# Fitting a nanobody to aspartate 1-decarboxylase

The most distinctive residue at this site on bacterial aspartate 1-decarboxylase is a lysine on a strand near the C-terminus, where the nanobody's CDR loops converge. Nearby are an exposed glutamate, a loop carrying an aspartate and a patch of nonpolar side chains.

Target sequence: MQITVMKGKIHRATVTDADLNYEGSLTVDMDLVDAAGMRVYEKVSVVNVNNGARFETYIIEGKRGSGEICLNGAAARLGMKGDKIIIITYAQVEEQELASDYTPKVVHVDEKNRKR

Starting nanobody: QVQLQESGGGLVQAGGSLRLSCAASGRTLSNYLMGWFRQAPGKEREFVATISSSGGSTYYTDSVKGRFTISRDNAKNTVYLQMNSLKPDDTAVYYCAANILDLLYATRGSYYDYWGQGTQVTVSS

Predicted structure:
Amino acid sequence: MQITVMKGKIHRATVTDADLNYEGSLTVDMDLVDAAGMRVYEKVSVVNVNNGARFETYIIEGKRGSGEICLNGAAARLGMKGDKIIIITYAQVEEQELASDYTPKVVHVDEKNRKR
Amino acid sequence: QVQLQESGGGLVQAGGSLRLSCAASGRTLSNYLMGWFRQAPGKEREFVATISSSGGSTYYTDSVKGRFTISRDNAKNTVYLQMNSLKPDDTAVYYCAANILDLLYATRGSYYDYWGQGTQVTVSS
């Protein structure tokens, strides 16, 4: 049976900028993208902890090591600098292929968006 | 991006042993489930073994179970395949591969995004 599981998560990252005039996307520091097993242009679900907004977008490359998390385009209306967001990817898998110790790739960050 | 490099292949007599290594550069392997595959001349590539990202779980194809052992050393960013009691039917190019998802029983190569270039193992009778 195919099921959808959480693949990766960047948990409670701090939004560093919002750019209404840029093409819609989410800029994410590539250190975080790599640690969460995500890719540039991958679809992400985003939850804003501060205001309750939930939306979907795609990743674009942020400078490695910068801590950059930027809401671009229409997403800039769904959060602001300083908000905490959760960035989530999902995968569709055959249930019988999951290891009993399956663990999604969860990234926890500090206040500067560095991996802990 | 993960770059994978196999080593340790060669010519060995039946009943002998070889240890294959797969070293990674660019990124650490600690986030990846790792697999070994092999391809004999004129045949499709086939699954050999997987090891979970933590190293806590392993899975083997039936024809190698009890003879081959997959292991990993995340501090050395390396995965190993210890091959004992080798048979002529084990002759193949052996590939290591990486998958971000811990799908231990995923035997299809399409699950794996990163591949090494392969190392030749030849078992003489």

All structures and effects here come from computational prediction, not measurement. Numbering is sequential along each chain and follows no antibody scheme. Each candidate is built from and compared with the baseline, meaning the best design so far.

## CDR3 beside the target's K105 and K7

The first candidate carries I100D, and predicted affinity falls sharply. In the baseline, the binder's I100 rests against target G37 and K105. With aspartate there, the nanobody cannot be placed reliably. An acid beside a lysine may sound attractive, but much of a lysine side chain is hydrocarbon, and this spot probably needs nonpolar bulk.

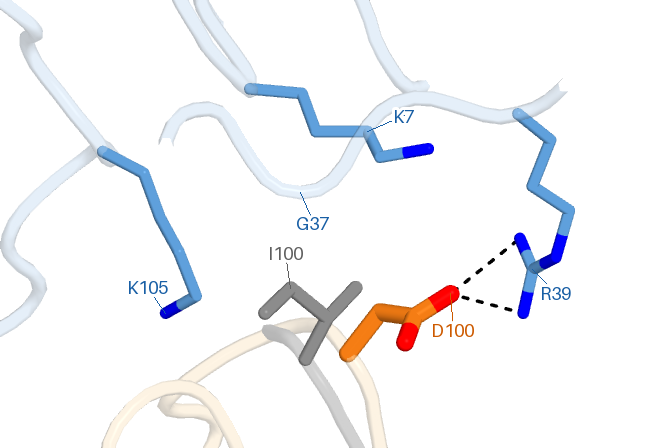
I100D is shown with the old side chain in gray, the new one in orange, and target K7, G37, R39 and K105 in blue. Only one of the repeated predictions is pictured each time, with dashes for its possible hydrogen bonds; some don't hold up in repeat predictions, and the text doesn't count them.

Pairing L101Q with Y111D makes the modelled interaction much weaker. Binder L101 lies against target K7 and Y102, while binder Y111 leans on target E97 and hydrogen-bonds to it. The candidate has no dependable binding geometry. Lost nonpolar contact at 101 and charge repulsion between the new aspartate and E97 are both plausible, but their effects cannot be separated.

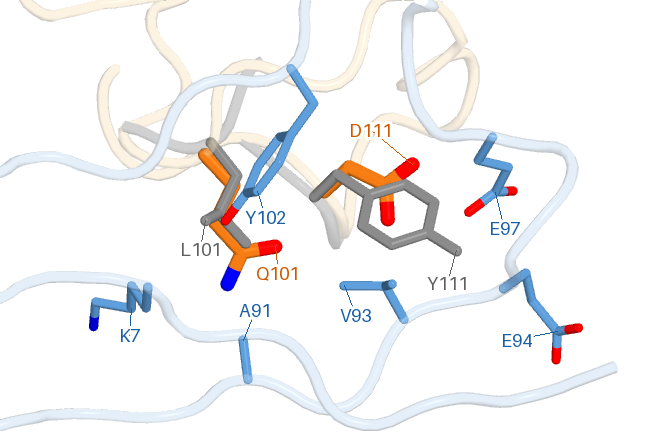
L101Q and Y111D are overlaid on the baseline pose, near target K7, A91, E97 and Y102.

With D102S, predicted affinity drops steeply. The binder's D102 forms a salt bridge with target K105, and the serine version yields no trustworthy complex. Serine can hydrogen-bond, but it is shorter and uncharged, so the likely lesson is that this lysine needs a carboxylate partner.

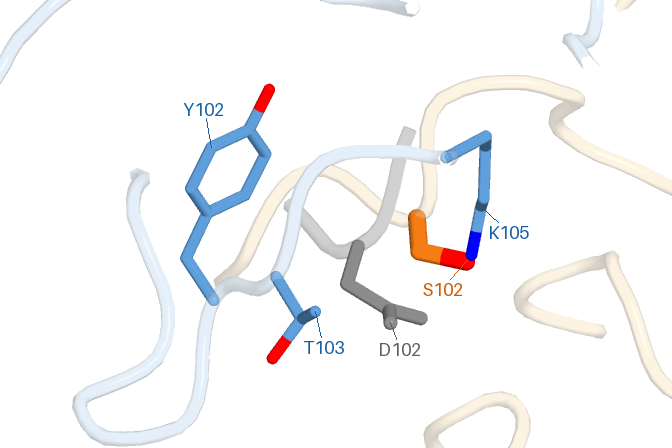
D102S is superimposed on the baseline pose beside target Y102, T103 and K105.

## CDR1 at the target's D34 and A35

The next candidate combines R27Q and N31I, and the modelled interaction gets stronger. Binder R27 has a salt bridge with target D34, which glutamine only grazes. At binder position 31, isoleucine gives up the asparagine's hydrogen bond to the target A35 backbone but keeps the main-chain bond to target K105. Elsewhere, binder A106 comes into contact with target E97.

Those lost polar contacts appear dispensable, although this comparison cannot say which edit helps. Both enter the baseline.

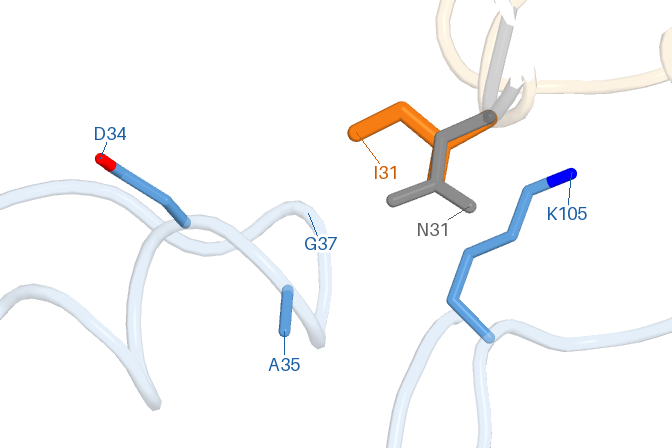
N31I is shown with target D34, A35, G37 and K105.

## CDR3 and CDR2 across the target's strands and loops

L101Y weakens the modelled interaction greatly. In the current baseline, binder L101 nestles against target K7 and A91, both on strands. Tyrosine leaves the docking uncertain. Its ring is longer and more rigid than leucine and ends in a hydroxyl, so it may not fit a space that suits a compact aliphatic group.

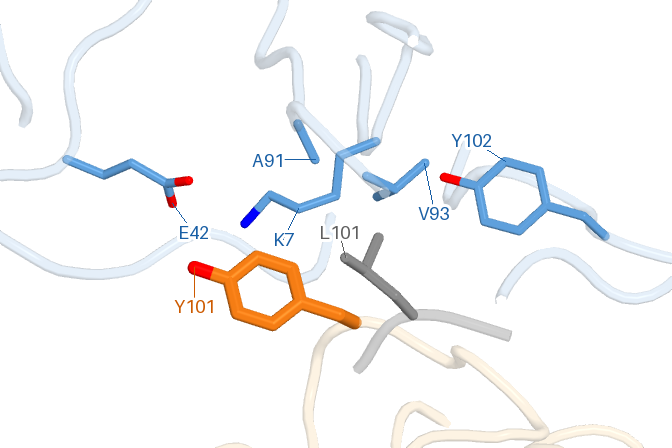
L101Y is shown among target K7, E42, A91, V93 and Y102.

When S57R and Y105N are made together, predicted affinity falls a long way. Binder S57 in CDR2 hydrogen-bonds to target D101. Binder Y105 in CDR3 lies against target E97, and their backbones share a hydrogen bond. No reliable arrangement emerges after the edits. Arginine could in principle pair with the aspartate, but it may crowd the loop, or the loss of the tyrosine ring may outweigh any benefit.

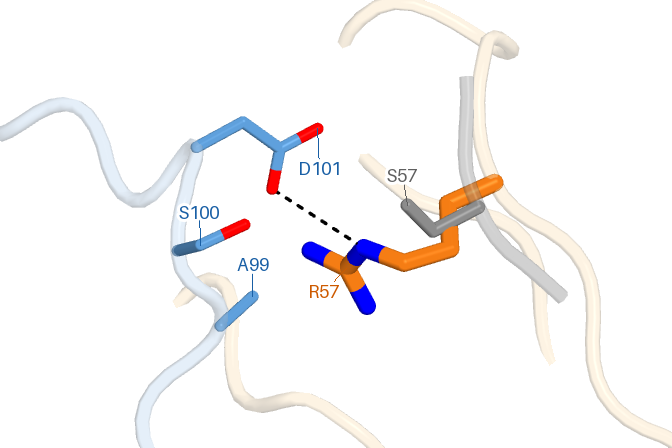
S57R is shown next to target A99, S100 and D101.

Y114W raises predicted affinity. The binder's Y114 only brushes target R39, and the tryptophan has no consistent target contact, so local contacts do not explain the gain. Farther away, binder D102 acquires a hydrogen bond to the backbone of target T103. Perhaps the larger ring adjusts how CDR3 sits. W114 is carried forward.

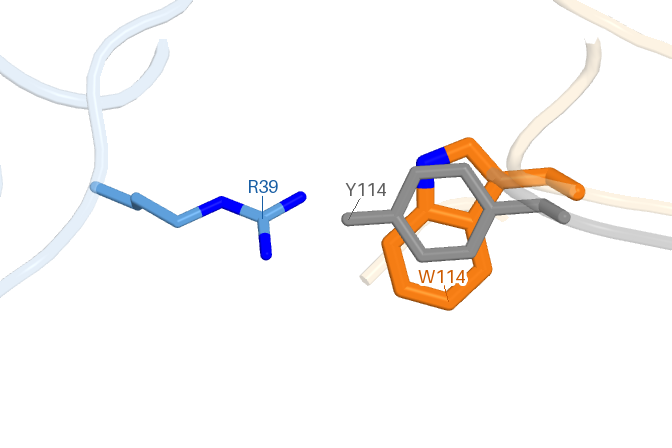
Y114W is shown with target R39.

A candidate with L101G and L103H has a far weaker modelled interaction. In the baseline these leucines cover much of the nonpolar patch, with L101 against target K7 and A91, and L103 against target V93, E97 and L98. The edited nanobody has no convincing placement. Glycine removes a side chain and loosens the backbone, while histidine brings a polar ring to a greasy surface. Either could be responsible.

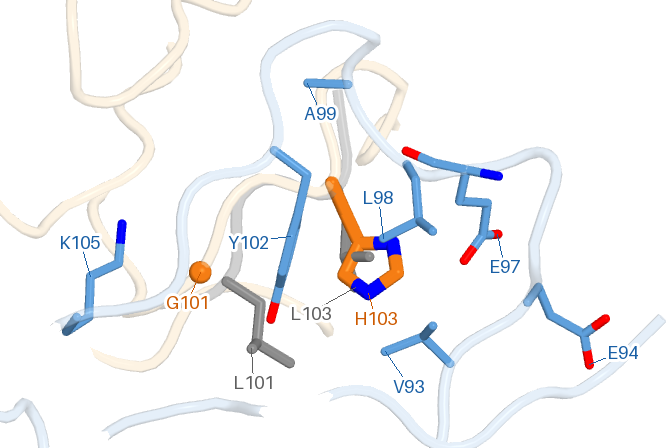
L101G and L103H are laid over the baseline pose, with target V93, E97, L98 and Y102 among the residues drawn.

## The loops surrounding the target's K105

Combining I31N with Y105K lowers predicted affinity. The restored binder N31 keeps its main-chain bond to target K105, lies against that lysine and regains the hydrogen bond to the target A35 backbone. The binder's new lysine at 105 still touches target E97 but lacks the tyrosine's backbone bond to it.

Other contacts go too: binder Q27 and D102 lose their hydrogen bonds to the backbones of target D34 and T103, respectively, and binder A106 leaves target E97. These scattered losses seem to outweigh the local gains, though neither edit can be blamed alone.

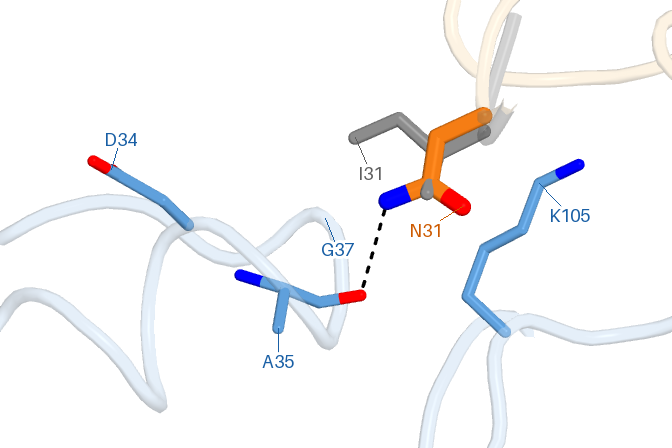
I31N is shown beside target D34, A35, G37 and K105.

The CDR2 pair S53N and S57N sends predicted affinity far down. Binder S53 hydrogen-bonds to target K105, and binder S57 to target S100 and D101. With asparagines, the complex is too uncertain to read contacts from. Asparagine is also a good hydrogen-bonding residue, which suggests that serine's small size or short reach matters at one or both positions.

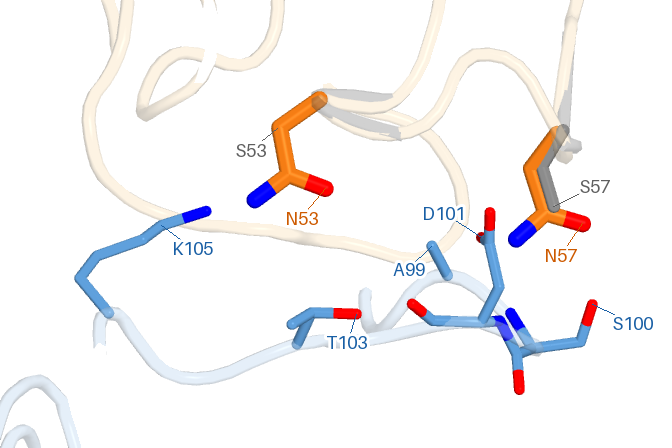
S53N and S57N are overlaid on the baseline pose near target S100, D101, T103 and K105.

With I31T and I100T, the modelled interaction becomes much weaker. Binder I31 bonds to target K105 through its backbone, and binder I100 sits against target G37. The threonine version has no well-defined docking. Threonine keeps isoleucine's branching but is smaller and more polar. The result agrees with I100D in suggesting a nonpolar requirement at 100, although the edit at 31 may contribute.

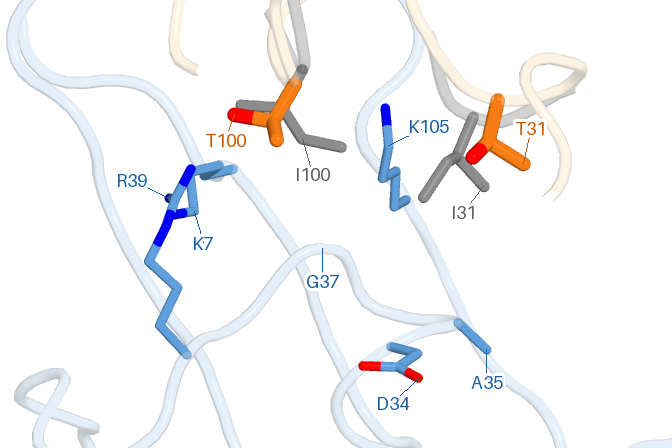
I31T and I100T are shown with target K7, D34, A35, G37, R39 and K105.

## CDR1 along the helix at the target's D34

Q27R, a return to the starting residue, causes a large fall in predicted affinity. Binder Q27 touches target D34 and hydrogen-bonds to its backbone. Arginine stays in contact but trades that bond for a salt bridge, and binder D102 loses its bond to the target T103 backbone. An exposed salt bridge often gains little over hydration, and accommodating this one may shift the rest of the interface.

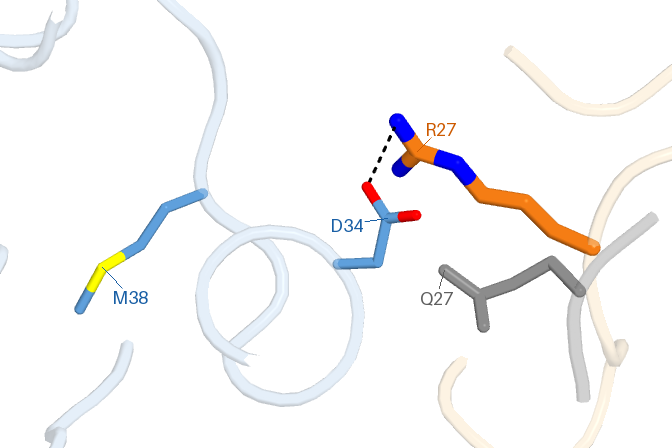
Q27R is shown with target D34 and M38.

Q27N makes the modelled interaction stronger. Like glutamine, the binder's asparagine rests against target D34 and bonds to its backbone, so the contacts alone do not explain the difference. A shorter amide may make the same bond while giving up less flexibility, which would also fit the poor showing of the long arginine. N27 joins the baseline.

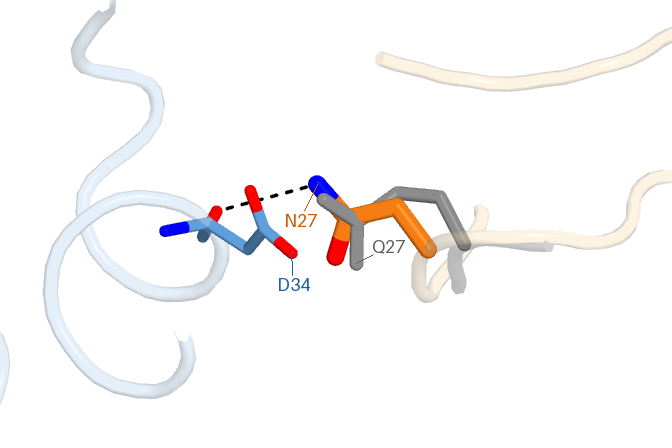
Q27N is shown beside target D34.

Made on its own, I31N cuts predicted affinity heavily. Binder I31 now lies against target K105 as well as bonding to it through the backbone, and asparagine keeps only the bond. In CDR2, binder G56 loses its backbone hydrogen bond to target D101, and binder S57 loses its bond to target S100.

This isolates a preference for isoleucine. Contact with the lysine may not be the whole reason, since asparagine makes that contact in the candidate with Y105K. Isoleucine may also help to position the neighbouring loops.

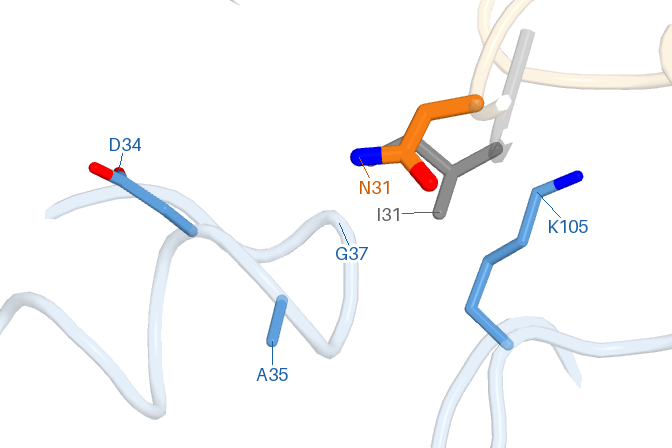
I31N is shown among target D34, A35, G37 and K105.

## CDR2 and CDR3 at the target's K105, R39 and E97

S53N together with D113Y leaves the modelled interaction far weaker. The baseline has a hydrogen bond from binder S53 to target K105 and a salt bridge from binder D113 to target R39. The candidate gives no credible bound structure. Tyrosine removes the charge at 113, and asparagine may crowd the lysine. Both candidates containing S53N fare badly, but neither tests it alone.

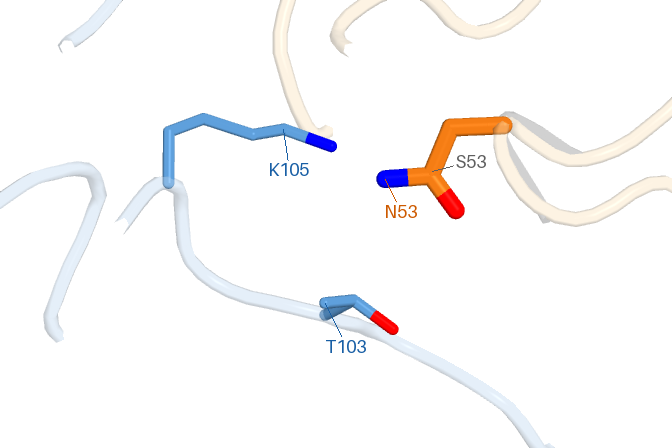
S53N is superimposed on the baseline pose next to target T103 and K105.

Predicted affinity falls with Y105I. The binder's isoleucine still touches target E97, but the backbone hydrogen bond made by tyrosine disappears, as does the contact between binder A106 and E97. The same losses accompany lysine at this position. Since any of these residues could form a backbone bond, the ring probably helps hold the main chain in the right place.

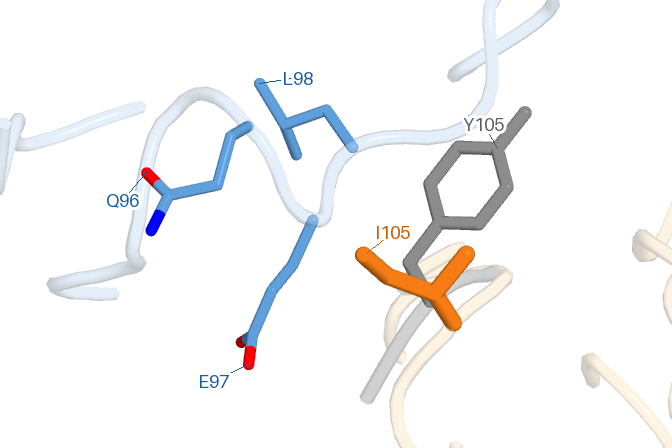
Y105I is shown with target Q96, E97 and L98.

After A106G, the modelled interaction gets stronger. Binder A106 presses against target E97, whereas glycine scarcely reaches it. Binder Y111 now settles against E97 and binder W114 against target R39, while binder N27 loses its close packing with target D34 but keeps its hydrogen bond. Removing the methyl group may give CDR3 the room or freedom to seat its aromatic residues. The edit is kept.

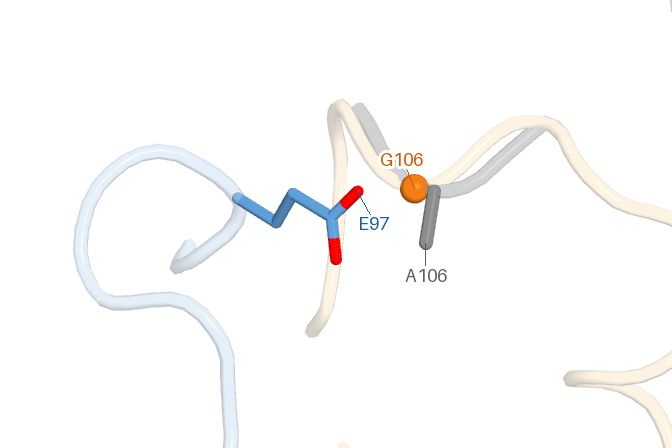
A106G is shown beside target E97.

## The interface as a whole

The best design carries R27N, N31I, A106G and Y114W relative to the start. Its predicted affinity is far higher, and its interface is modelled with confidence.

Final nanobody: QVQLQESGGGLVQAGGSLRLSCAASGNTLSIYLMGWFRQAPGKEREFVATISSSGGSTYYTDSVKGRFTISRDNAKNTVYLQMNSLKPDDTAVYYCAANILDLLYGTRGSYYDWWGQGTQVTVSS

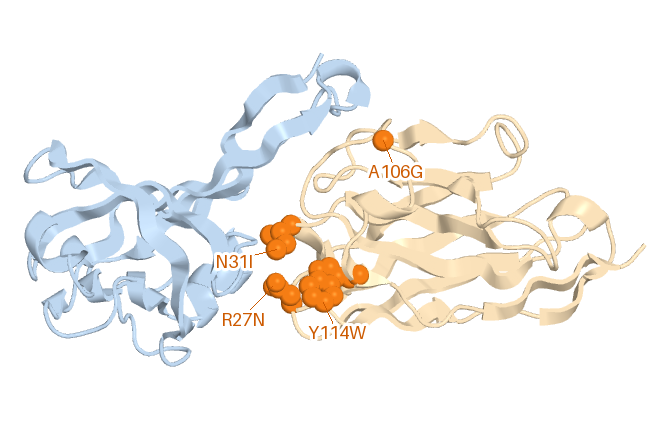
The whole final complex has the target in pale blue, the binder in pale orange, and the side chains that differ from the start as orange spheres.

For this target, the predictions favor a CDR3 with aliphatic side chains around an acid. Binder I100 covers target G37 and K105, binder L101 fits against target K7, A91 and Y102, and binder D102 pairs with target K105. Single edits support each of these choices. Binder L103 lies on target V93 and L98, though it is only tested in a pair. The backbones of binder L104 and Y105 bond to that of target E97, with tyrosine preferred at 105, glycine at 106 and tryptophan at 114.

In CDR1, the predictions favor a short neutral amide at 27 and isoleucine at 31. In CDR2, they favor keeping the small serines at 53 and 57, facing target K105 and D101, although that evidence comes entirely from paired edits.

The changes they argue against are polar residues in the aliphatic stretch of CDR3, a bulky ring at binder position 101, loss of the acid at 102, and arginine at 27, despite its salt bridge to target D34.